The target, a methyltransferase from Cytophagia (possibly a single domain of it): MALKIISTSDGSHSIYNDEIHETYHSVHGSINESNHVYINSGLKYFLDQEKKKKVAVLEIGFGTGLNFLLLNNYINKTEQKVYYYTIEPYPLPEEILKKLNHVSILGNKTKDIFKTIHKSEEKNIRIGENIIFKKSRVCLEEISLEKNSFDIIFFDAFAPSKQPDIWSLQNLSKVYGSMKKNGVLVTYCSSSKFKKSLTDIGYDIEVLSGPIGKKEMVRATKR

The starting nanobody: QVQLQESGGGLVQAGGSLRLSCAASGNLSSFDVVGWYRQAPGKERELVASIWFPGWTDYADSVKGRFTISRDNAKNTVYLQMNSLKPEDTAVYYCAAQPDGSDNPDFKDLSSVDYWGQGTQVTVSS

Here is the predicted structure of the unmutated complex.
């Protein structure tokens, strides 16, 4: 069995992949990391700066769907409309998904949403009143992304040491081309090589305080 | 009230190309999705291609690789470039749109379409 459920420090589950020796979420708290990096430093930051009613999000690495579930909980309390496009070539098996405690922690109202986002592939679907969701199994290397389409990038792939190809200059440049002016990319990854790649592409980089258990994270802006 | 006006239909030989246009009387940013349906004689109307507000596109399997949907927001116009046309593509092509806040989560359902164009005939001769 290559996939195992583990508990993290905030009580939320994560998944360990035994083949690549990597976790889907921080062992220091799956929900804490997602909230800090993607919701607070990405989504909330962007909405405060740009005052847009309609926002497009690209996610690299859907994984357990936790970033989406947290985004959905936040967006449901607002007037914002979100178009959420996520890329996941290797979806989790249903038997593993059933064992995650994300629904029980986030509330019973997320149960049907959790099932729907993991079943849906290659289709645009509506989640509640405020979100249009699409998940693609086409990998980042092969997917075609429309230029100037996305406001916010959640770059949440496995670490570069485990999946170096997804963090390539070619892929990062493709993502950059797909971003709108003043768009932001957020990620847990703060390595020097990664920061240099972003700078070489043309991003304006901020190094921010990391989530619990990590010193730093990166937010990059396309000016 | 939104109006959708199709143009570009006509007669073409198999293997040929046509470009359909759909001009909207309103701002394209007011729609979640704009797309093209088609209806062949004796068949049900079916979704061919759609483009969503951010620019995302979807295609029916029968047209993937041959048809391309695109838009020009400044002209409030959506295009369908149809290449490598086959006699099976013969149909009336309808521009269709769903505004923000539609209750139907699936644009493939005809009831999810709030605005229809008048249709334009495409005929592909063998």
């Amino acid at each position: 069995m290559a996939l195992k459920i583990i508990s993290t420090s905030d009580g939320s589950h994560s998944i360990y992949n035994d083949e690549i020796h990597e976790t889907y979420h921080s062992v220091h708290g799956s929900i804490n990391e997602s909230n800090h990096v993607y919701i607070n430093s990405g989504l909330k930051y962007f909405l405060d700066q740009e005052k847009k009613k309609k926002v497009a999000v690209l996610e690299i690495g859907f994984g357990t769907g936790l970033n989406f579930l947290l985004l959905n909980n936040y967006i449901n309390k607002t007037e914002q409309k979100v178009y959420y496009y996520t890329i996941e070539p290797y979806p989790l098996p249903e038997e593993i998904l059933k064992k995650l405690n994300h629904v029980s922690i986030l509330g019973n109202k997320t149960k049907d949403i959790f099932k729907t986002i993991h079943k849906s592939e290659e289709k645009n679907i509506r989640i509640g009143e405020n979100i249009i969701f699409k998940k693609s199994r086409v990998c980042l290397e092969e997917i075609s992304l429309e230029k100037n389409s996305f406001d916010i990038i959640f770059f949440d792939a496995f670490a570069p040491s485990k999946q170096p190809d997804i963090w390539s200059l070619q892929n990062l440049s493709k993502v950059y081309g797909s971003m709108k002016k003043n768009g932001v990319l957020v990620t847990y990854c703060s390595s020097s090589k990664f920061k240099k790649s972003l700078t070489d592409i043309g991003y304006d980089i901020e190094v921010l305080s990391g989530p619990i258990g990590k010193k730093e994270m990166v937010r990059a802006t396309k000016r | 009230q939104v109006q959708l006006q199709e143009s570009g239909g006509g007669l073409v030989q198999a293997g040929g190309s046509l470009r359909l246009s759909c001009a909207a009387s309103g701002n394209l940013s007011s729609f979640d999705v704009v797309g093209w349906y088609r209806q062949a004689p004796g068949k049900e109307r079916e979704l061919v291609a759609s483009i969503w507000f951010p620019g995302w596109t979807d295609y029916a399997d029968s047209v993937k690789g041959r048809f391309t949907i695109s838009r020009d927001n400044a002209k409030n116009t959506v295009y369908l470039q149809m290449n490598s046309l086959k006699p099976e593509d013969t149909a009336v092509y309808y521009c269709a749109a769903q505004p923000d806040g539609s209750d139907n989560p699936d644009f493939k359902d005809l009831s999810s379409v709030d605005y229809w164009g008048q249709g334009t005939q495409v005929t592909v001769s063998s």

The site was a patch of strands and adjoining loops, where the target's A56, Y83, Y85, I132 and F150 lay among the positively charged K54, K81, R126 and K134. The nanobody's CDR2 loop rested on it through W52, F53, P54 and W56, while aspartates from all three CDRs paired with the charges. Numbering runs sequentially along each chain, without an antibody scheme. All structures and binding effects here are computed predictions that experiments would have to confirm.

## P54→G

Predicted affinity fell with P54→G in CDR2. The proline had rested against the target's A56 and Y83, with a backbone hydrogen bond to S149. The mutant could not be placed reliably, perhaps because glycine loosened the loop, and the parent sequence stayed unchanged.

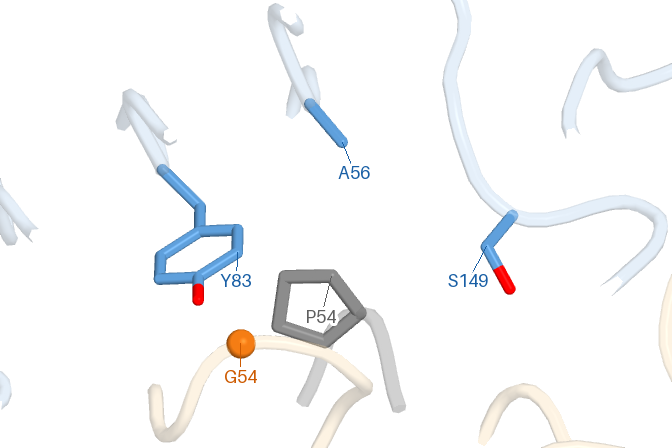
P54→G beside target A56, Y83 and S149, with the old side chain gray, the new one orange and target residues blue. The close-ups each come from a single predicted structure, whose polar contacts are dashed; the text follows the consensus of the predictions, so the two can differ.

## F53→L

The neighboring change F53→L was predicted to be strongly deleterious. The ring had lain against the target's K54 and Y83, and no dependable binding geometry emerged with the smaller, branched leucine.

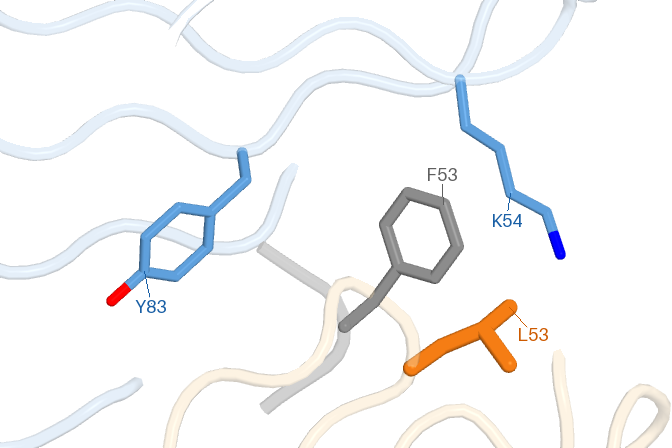
F53→L with target K54 and Y83.

## G55→N

With G55→N in CDR2, predicted affinity decreased sharply. The glycine had only grazed the target's E146, yet the mutant had no convincing placement. The loop may need a backbone shape or a tight clearance that glycine allows.

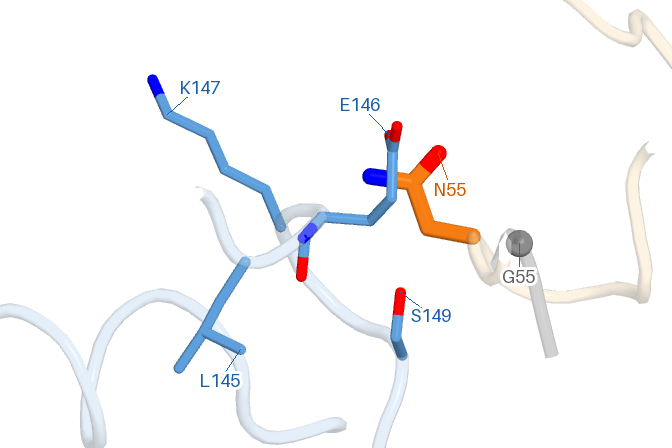
G55→N overlaid on the parent's pose, near target L145, E146, K147 and S149.

## D32→N and P105→I

Combining D32→N in CDR1 with P105→I in CDR3 made predicted affinity rise sharply. The proline had touched only the target's R126, whereas isoleucine spread across N124, I125, R126 and I132. Binder N32 gave up salt bridges to target K81 and R126, but kept the hydrogen bond to Y83 and leaned on I132. Binder W56 lost its packing against target N124.

Broader nonpolar contact may have outweighed the lost charge pairs, though neither change was tested alone. This mutant became the parent sequence.

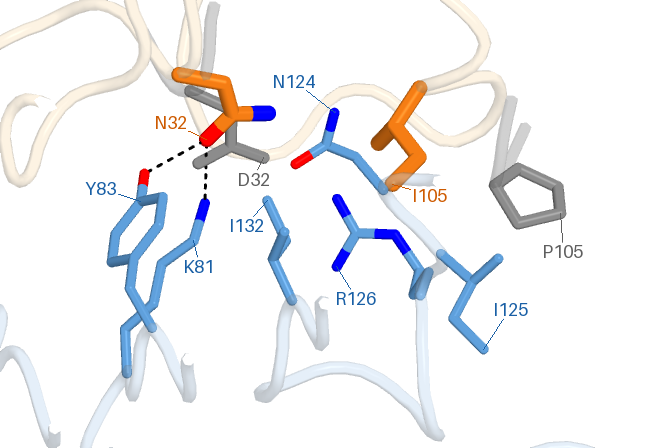
D32→N and P105→I with target K81, Y83, N124, I125, R126 and I132.

## F53→L in the new parent sequence

Tried again, F53→L made the modelled interaction much weaker. Leucine reached the target's Y83 but not K54, and binder N32 lost touch with target I132. A broad aromatic ring probably spans the tyrosine and the lysine's hydrocarbon stem better.

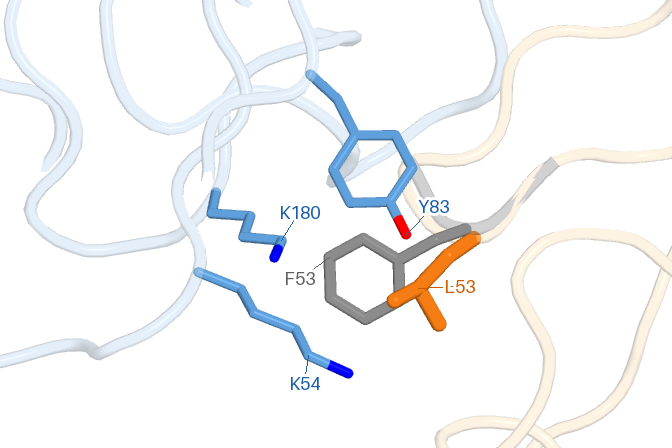
F53→L with target K54, Y83 and K180.

## S30→D

Predicted affinity increased with S30→D in CDR1, and the change was carried forward. Both side chains merely brushed the target's K54, so direct contacts did not explain the gain. Longer-range attraction to this positive surface is a plausible reason.

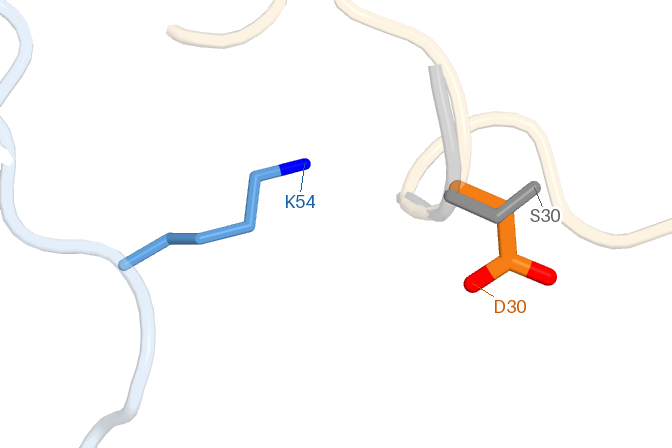
S30→D near target K54.

## F31→Q and W56→D

The mutant carrying F31→Q in CDR1 and W56→D in CDR2 was expected to be a much weaker binder, and its position on the target was uncertain. F31 had only skimmed target K54 and Y83, but W56 had covered Y83, Y84, Y85, K134 and F150 and hydrogen-bonded to N124. A small, charged aspartate seems a poor match for that largely aromatic surface, although either change could have contributed.

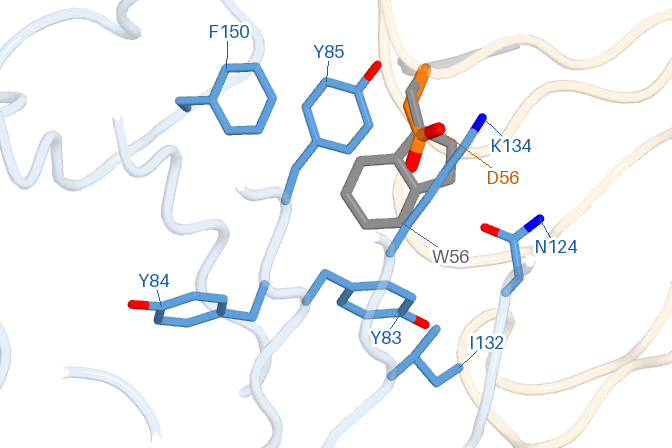
W56→D overlaid on the parent's pose, among target residues including Y83, Y85, K134 and F150.

## S102→G and I105→M

Together, the CDR3 changes S102→G and I105→M sent predicted affinity steeply down. Glycine preserved the backbone hydrogen bond to the target's R126, while methionine kept I125 and R126 and traded N124 for I132. With contacts so similar, the cost may have come from the flexibility of either new residue.

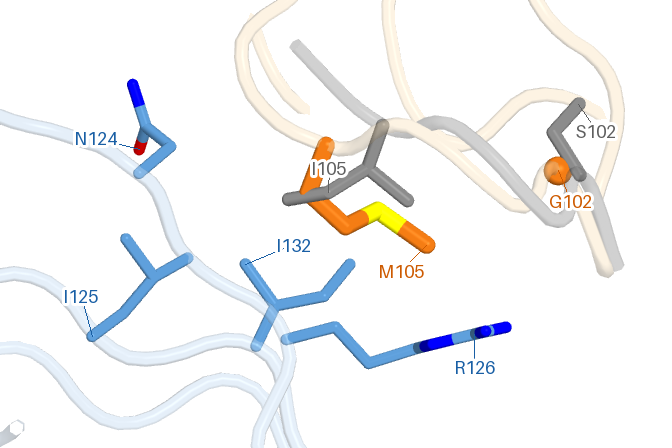
S102→G and I105→M with target N124, I125, R126 and I132.

## S29→D and D103→L

Pairing S29→D in CDR1 with D103→L in CDR3 was predicted to be deleterious. Position 29 kept its backbone hydrogen bond to target K54, and position 103 stayed at the fringe of target R126. The losses appeared elsewhere: the target's K81 lost its hydrogen bond with binder N32 and its salt bridge with binder D100, and binder I105 left target N124. This suggests a small shift of the loops.

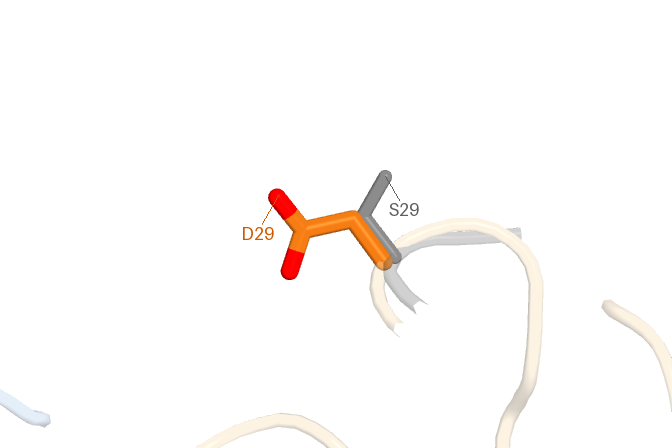
S29→D, with no target residue near enough to draw.

## I105→Y

The modelled interaction got much weaker with I105→Y. Tyrosine contacted the target's R126 and I132 but gave up N124 and I125. A compact, branched side chain appears to fit this strand better than a large ring.

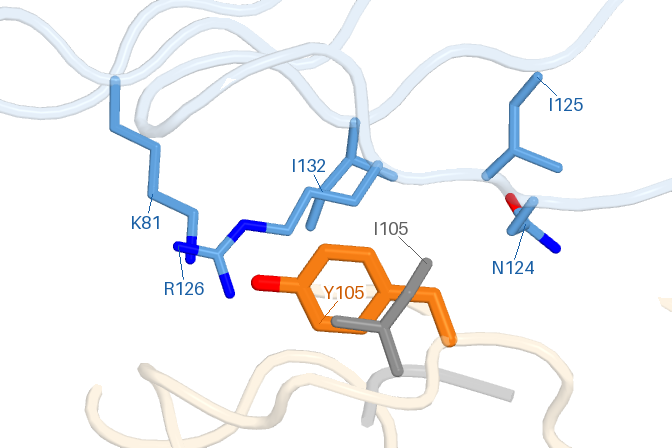
I105→Y with target K81, N124, I125, R126 and I132.

## S102→R

S102→R was predicted to be roughly neutral and was not kept. The hydrogen bond to target R126 survived, as makes sense for a backbone contact. Binder I105 lost contact with target N124 here too, so that loss alone probably did not explain the earlier declines.

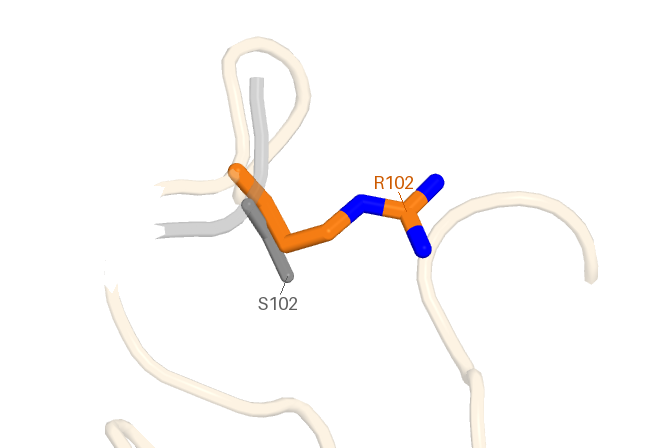
S102→R, with no target residue near enough to draw.

## P54→G revisited

In a parent sequence now carrying D30, N32 and I105, P54→G was predicted to be beneficial, and it was retained. Glycine only skimmed the target's A56, Y83, S149 and F150, but the target's E146 gained packing from binder I51 and a backbone hydrogen bond with framework residue R71. Binder N32 settled against target Y83 while losing its hydrogen bond to K81.

A more pliable loop may have let the nanobody reseat itself. The same change had lowered predicted affinity in the starting design, so its effect depended on the surrounding sequence.

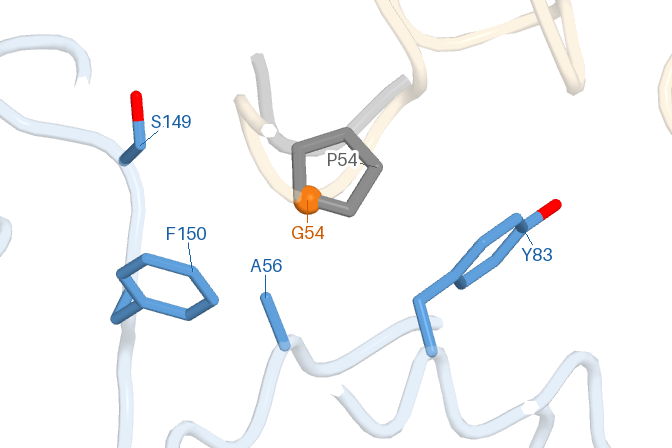
P54→G with target A56, Y83, S149 and F150.

## G54→L and S102→A

Predicted affinity fell steeply with G54→L plus S102→A. Leucine lay against target A56, Y83 and F150, alanine kept the backbone bond to R126, and binder R71 gained a salt bridge to target E146. However, binder I51, W52 and W56 lost their packing against target E146, I132 and Y84, respectively. Bulk at position 54 may have displaced its neighbors, though the alanine cannot be ruled out.

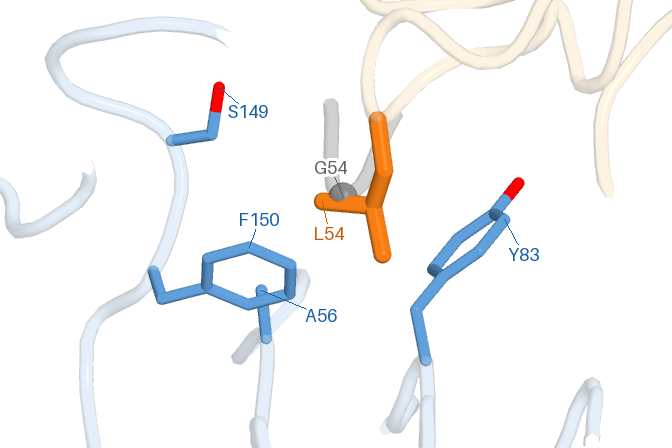
G54→L with target A56, Y83, S149 and F150.

## F31→S

F31→S in CDR1 was expected to give a much weaker binder. No reliable complex emerged, which the ring's marginal contact with target K54 and Y83 did not explain. Since the mutant containing F31→Q behaved similarly, phenylalanine may support the nanobody's own loop structure.

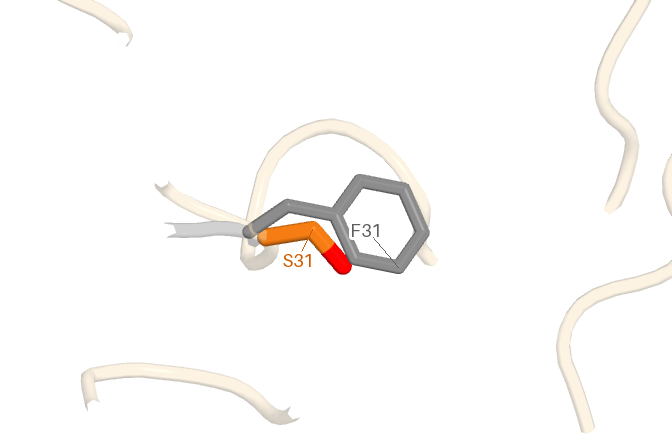
F31→S overlaid on the parent's pose, with no target residue near enough to draw.

## T57→N and D58→N

The CDR2 pair T57→N and D58→N caused a large decrease in predicted affinity. N58 kept the hydrogen bond to target N124 but lost the salt bridge to K134, while N57 only grazed K134 and E146. Binder W56 exchanged target F150 for I132. The missing charge is a likely contributor, though it was not tested separately.

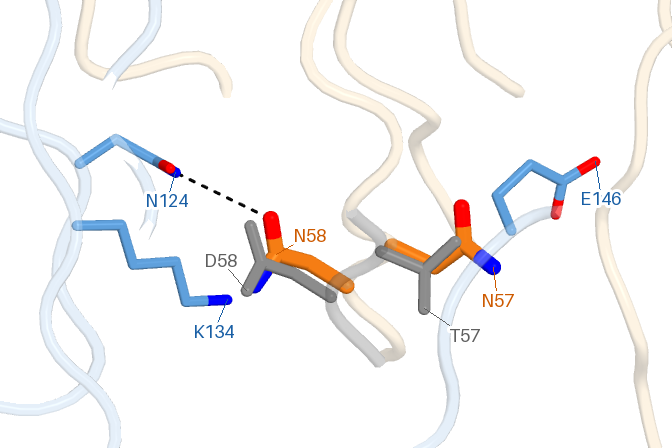
T57→N and D58→N with target N124, K134 and E146.

## G55→Y

G55→Y was predicted to be highly deleterious. Glycine had sat at the edge of the target's E146 and S149, and the mutant could not be positioned with confidence. As with asparagine, a side chain here may crowd the site or distort the loop.

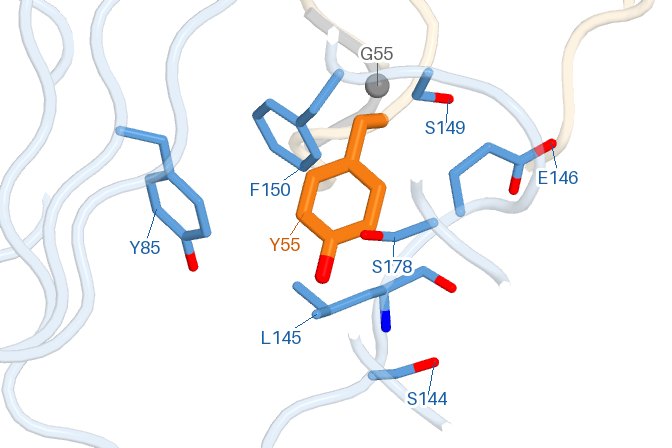
G55→Y overlaid on the parent's pose, near target residues including Y85, E146, S149 and F150.

## G55→D and T57→I

With G55→D and T57→I, the modelled interaction became much weaker, and the binding geometry was unresolved. G55 had lightly touched target E146 and S149, as T57 had target K134. Losing glycine could again account for the result, perhaps with added repulsion from E146, but the two changes were not separated.

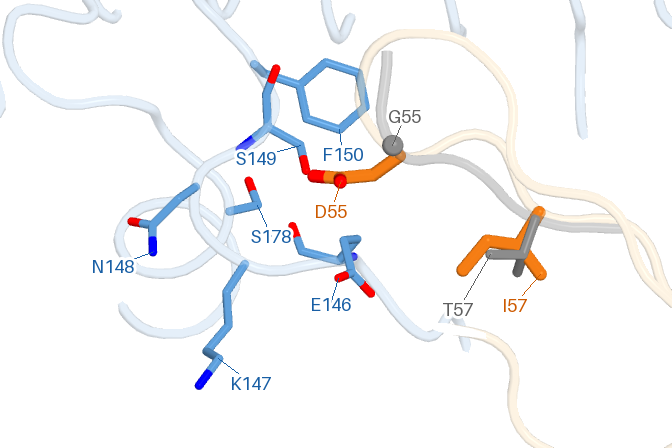
G55→D and T57→I overlaid on the parent's pose, near target residues including E146, S149 and F150.

## What the predictions favored

The best design combined S30→D, D32→N, P54→G and P105→I. It had a confidently modelled interface and was expected to be a much stronger binder than the starting nanobody.

Its sequence: QVQLQESGGGLVQAGGSLRLSCAASGNLSDFNVVGWYRQAPGKERELVASIWFGGWTDYADSVKGRFTISRDNAKNTVYLQMNSLKPEDTAVYYCAAQPDGSDNIDFKDLSSVDYWGQGTQVTVSS

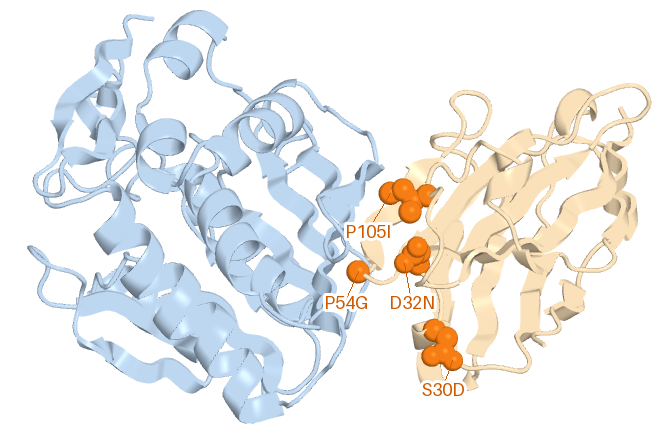
The final complex, with the target pale blue, the binder pale orange and side chains that differ from the start as orange spheres.

The predictions favored an aromatic CDR2 core: binder W52 against target N124 and I132, F53 across K54, V55 and Y83, and W56 on the tyrosine-rich strand and F150. Beside it, they favored a branched, nonpolar I105 against target I125, R126 and I132, together with a neutral N32 hydrogen-bonding to target Y83.

Acidic residues suited selected spots, with binder D58 pairing with target K134, D100 with K54 and K81, and D30 lying near K54. Binder S29, R71 and S102 added backbone hydrogen bonds. The predictions also favored keeping the binder's F31 and G55 despite their sparse contacts, and glycine at 54 once the other changes were present.

They argued against leucine at 53, tyrosine at 105 and every tested replacement of F31 or G55. On the less direct evidence of paired changes, they also disfavored losing W56, neutralizing D58, or placing leucine at 54 or methionine at 105.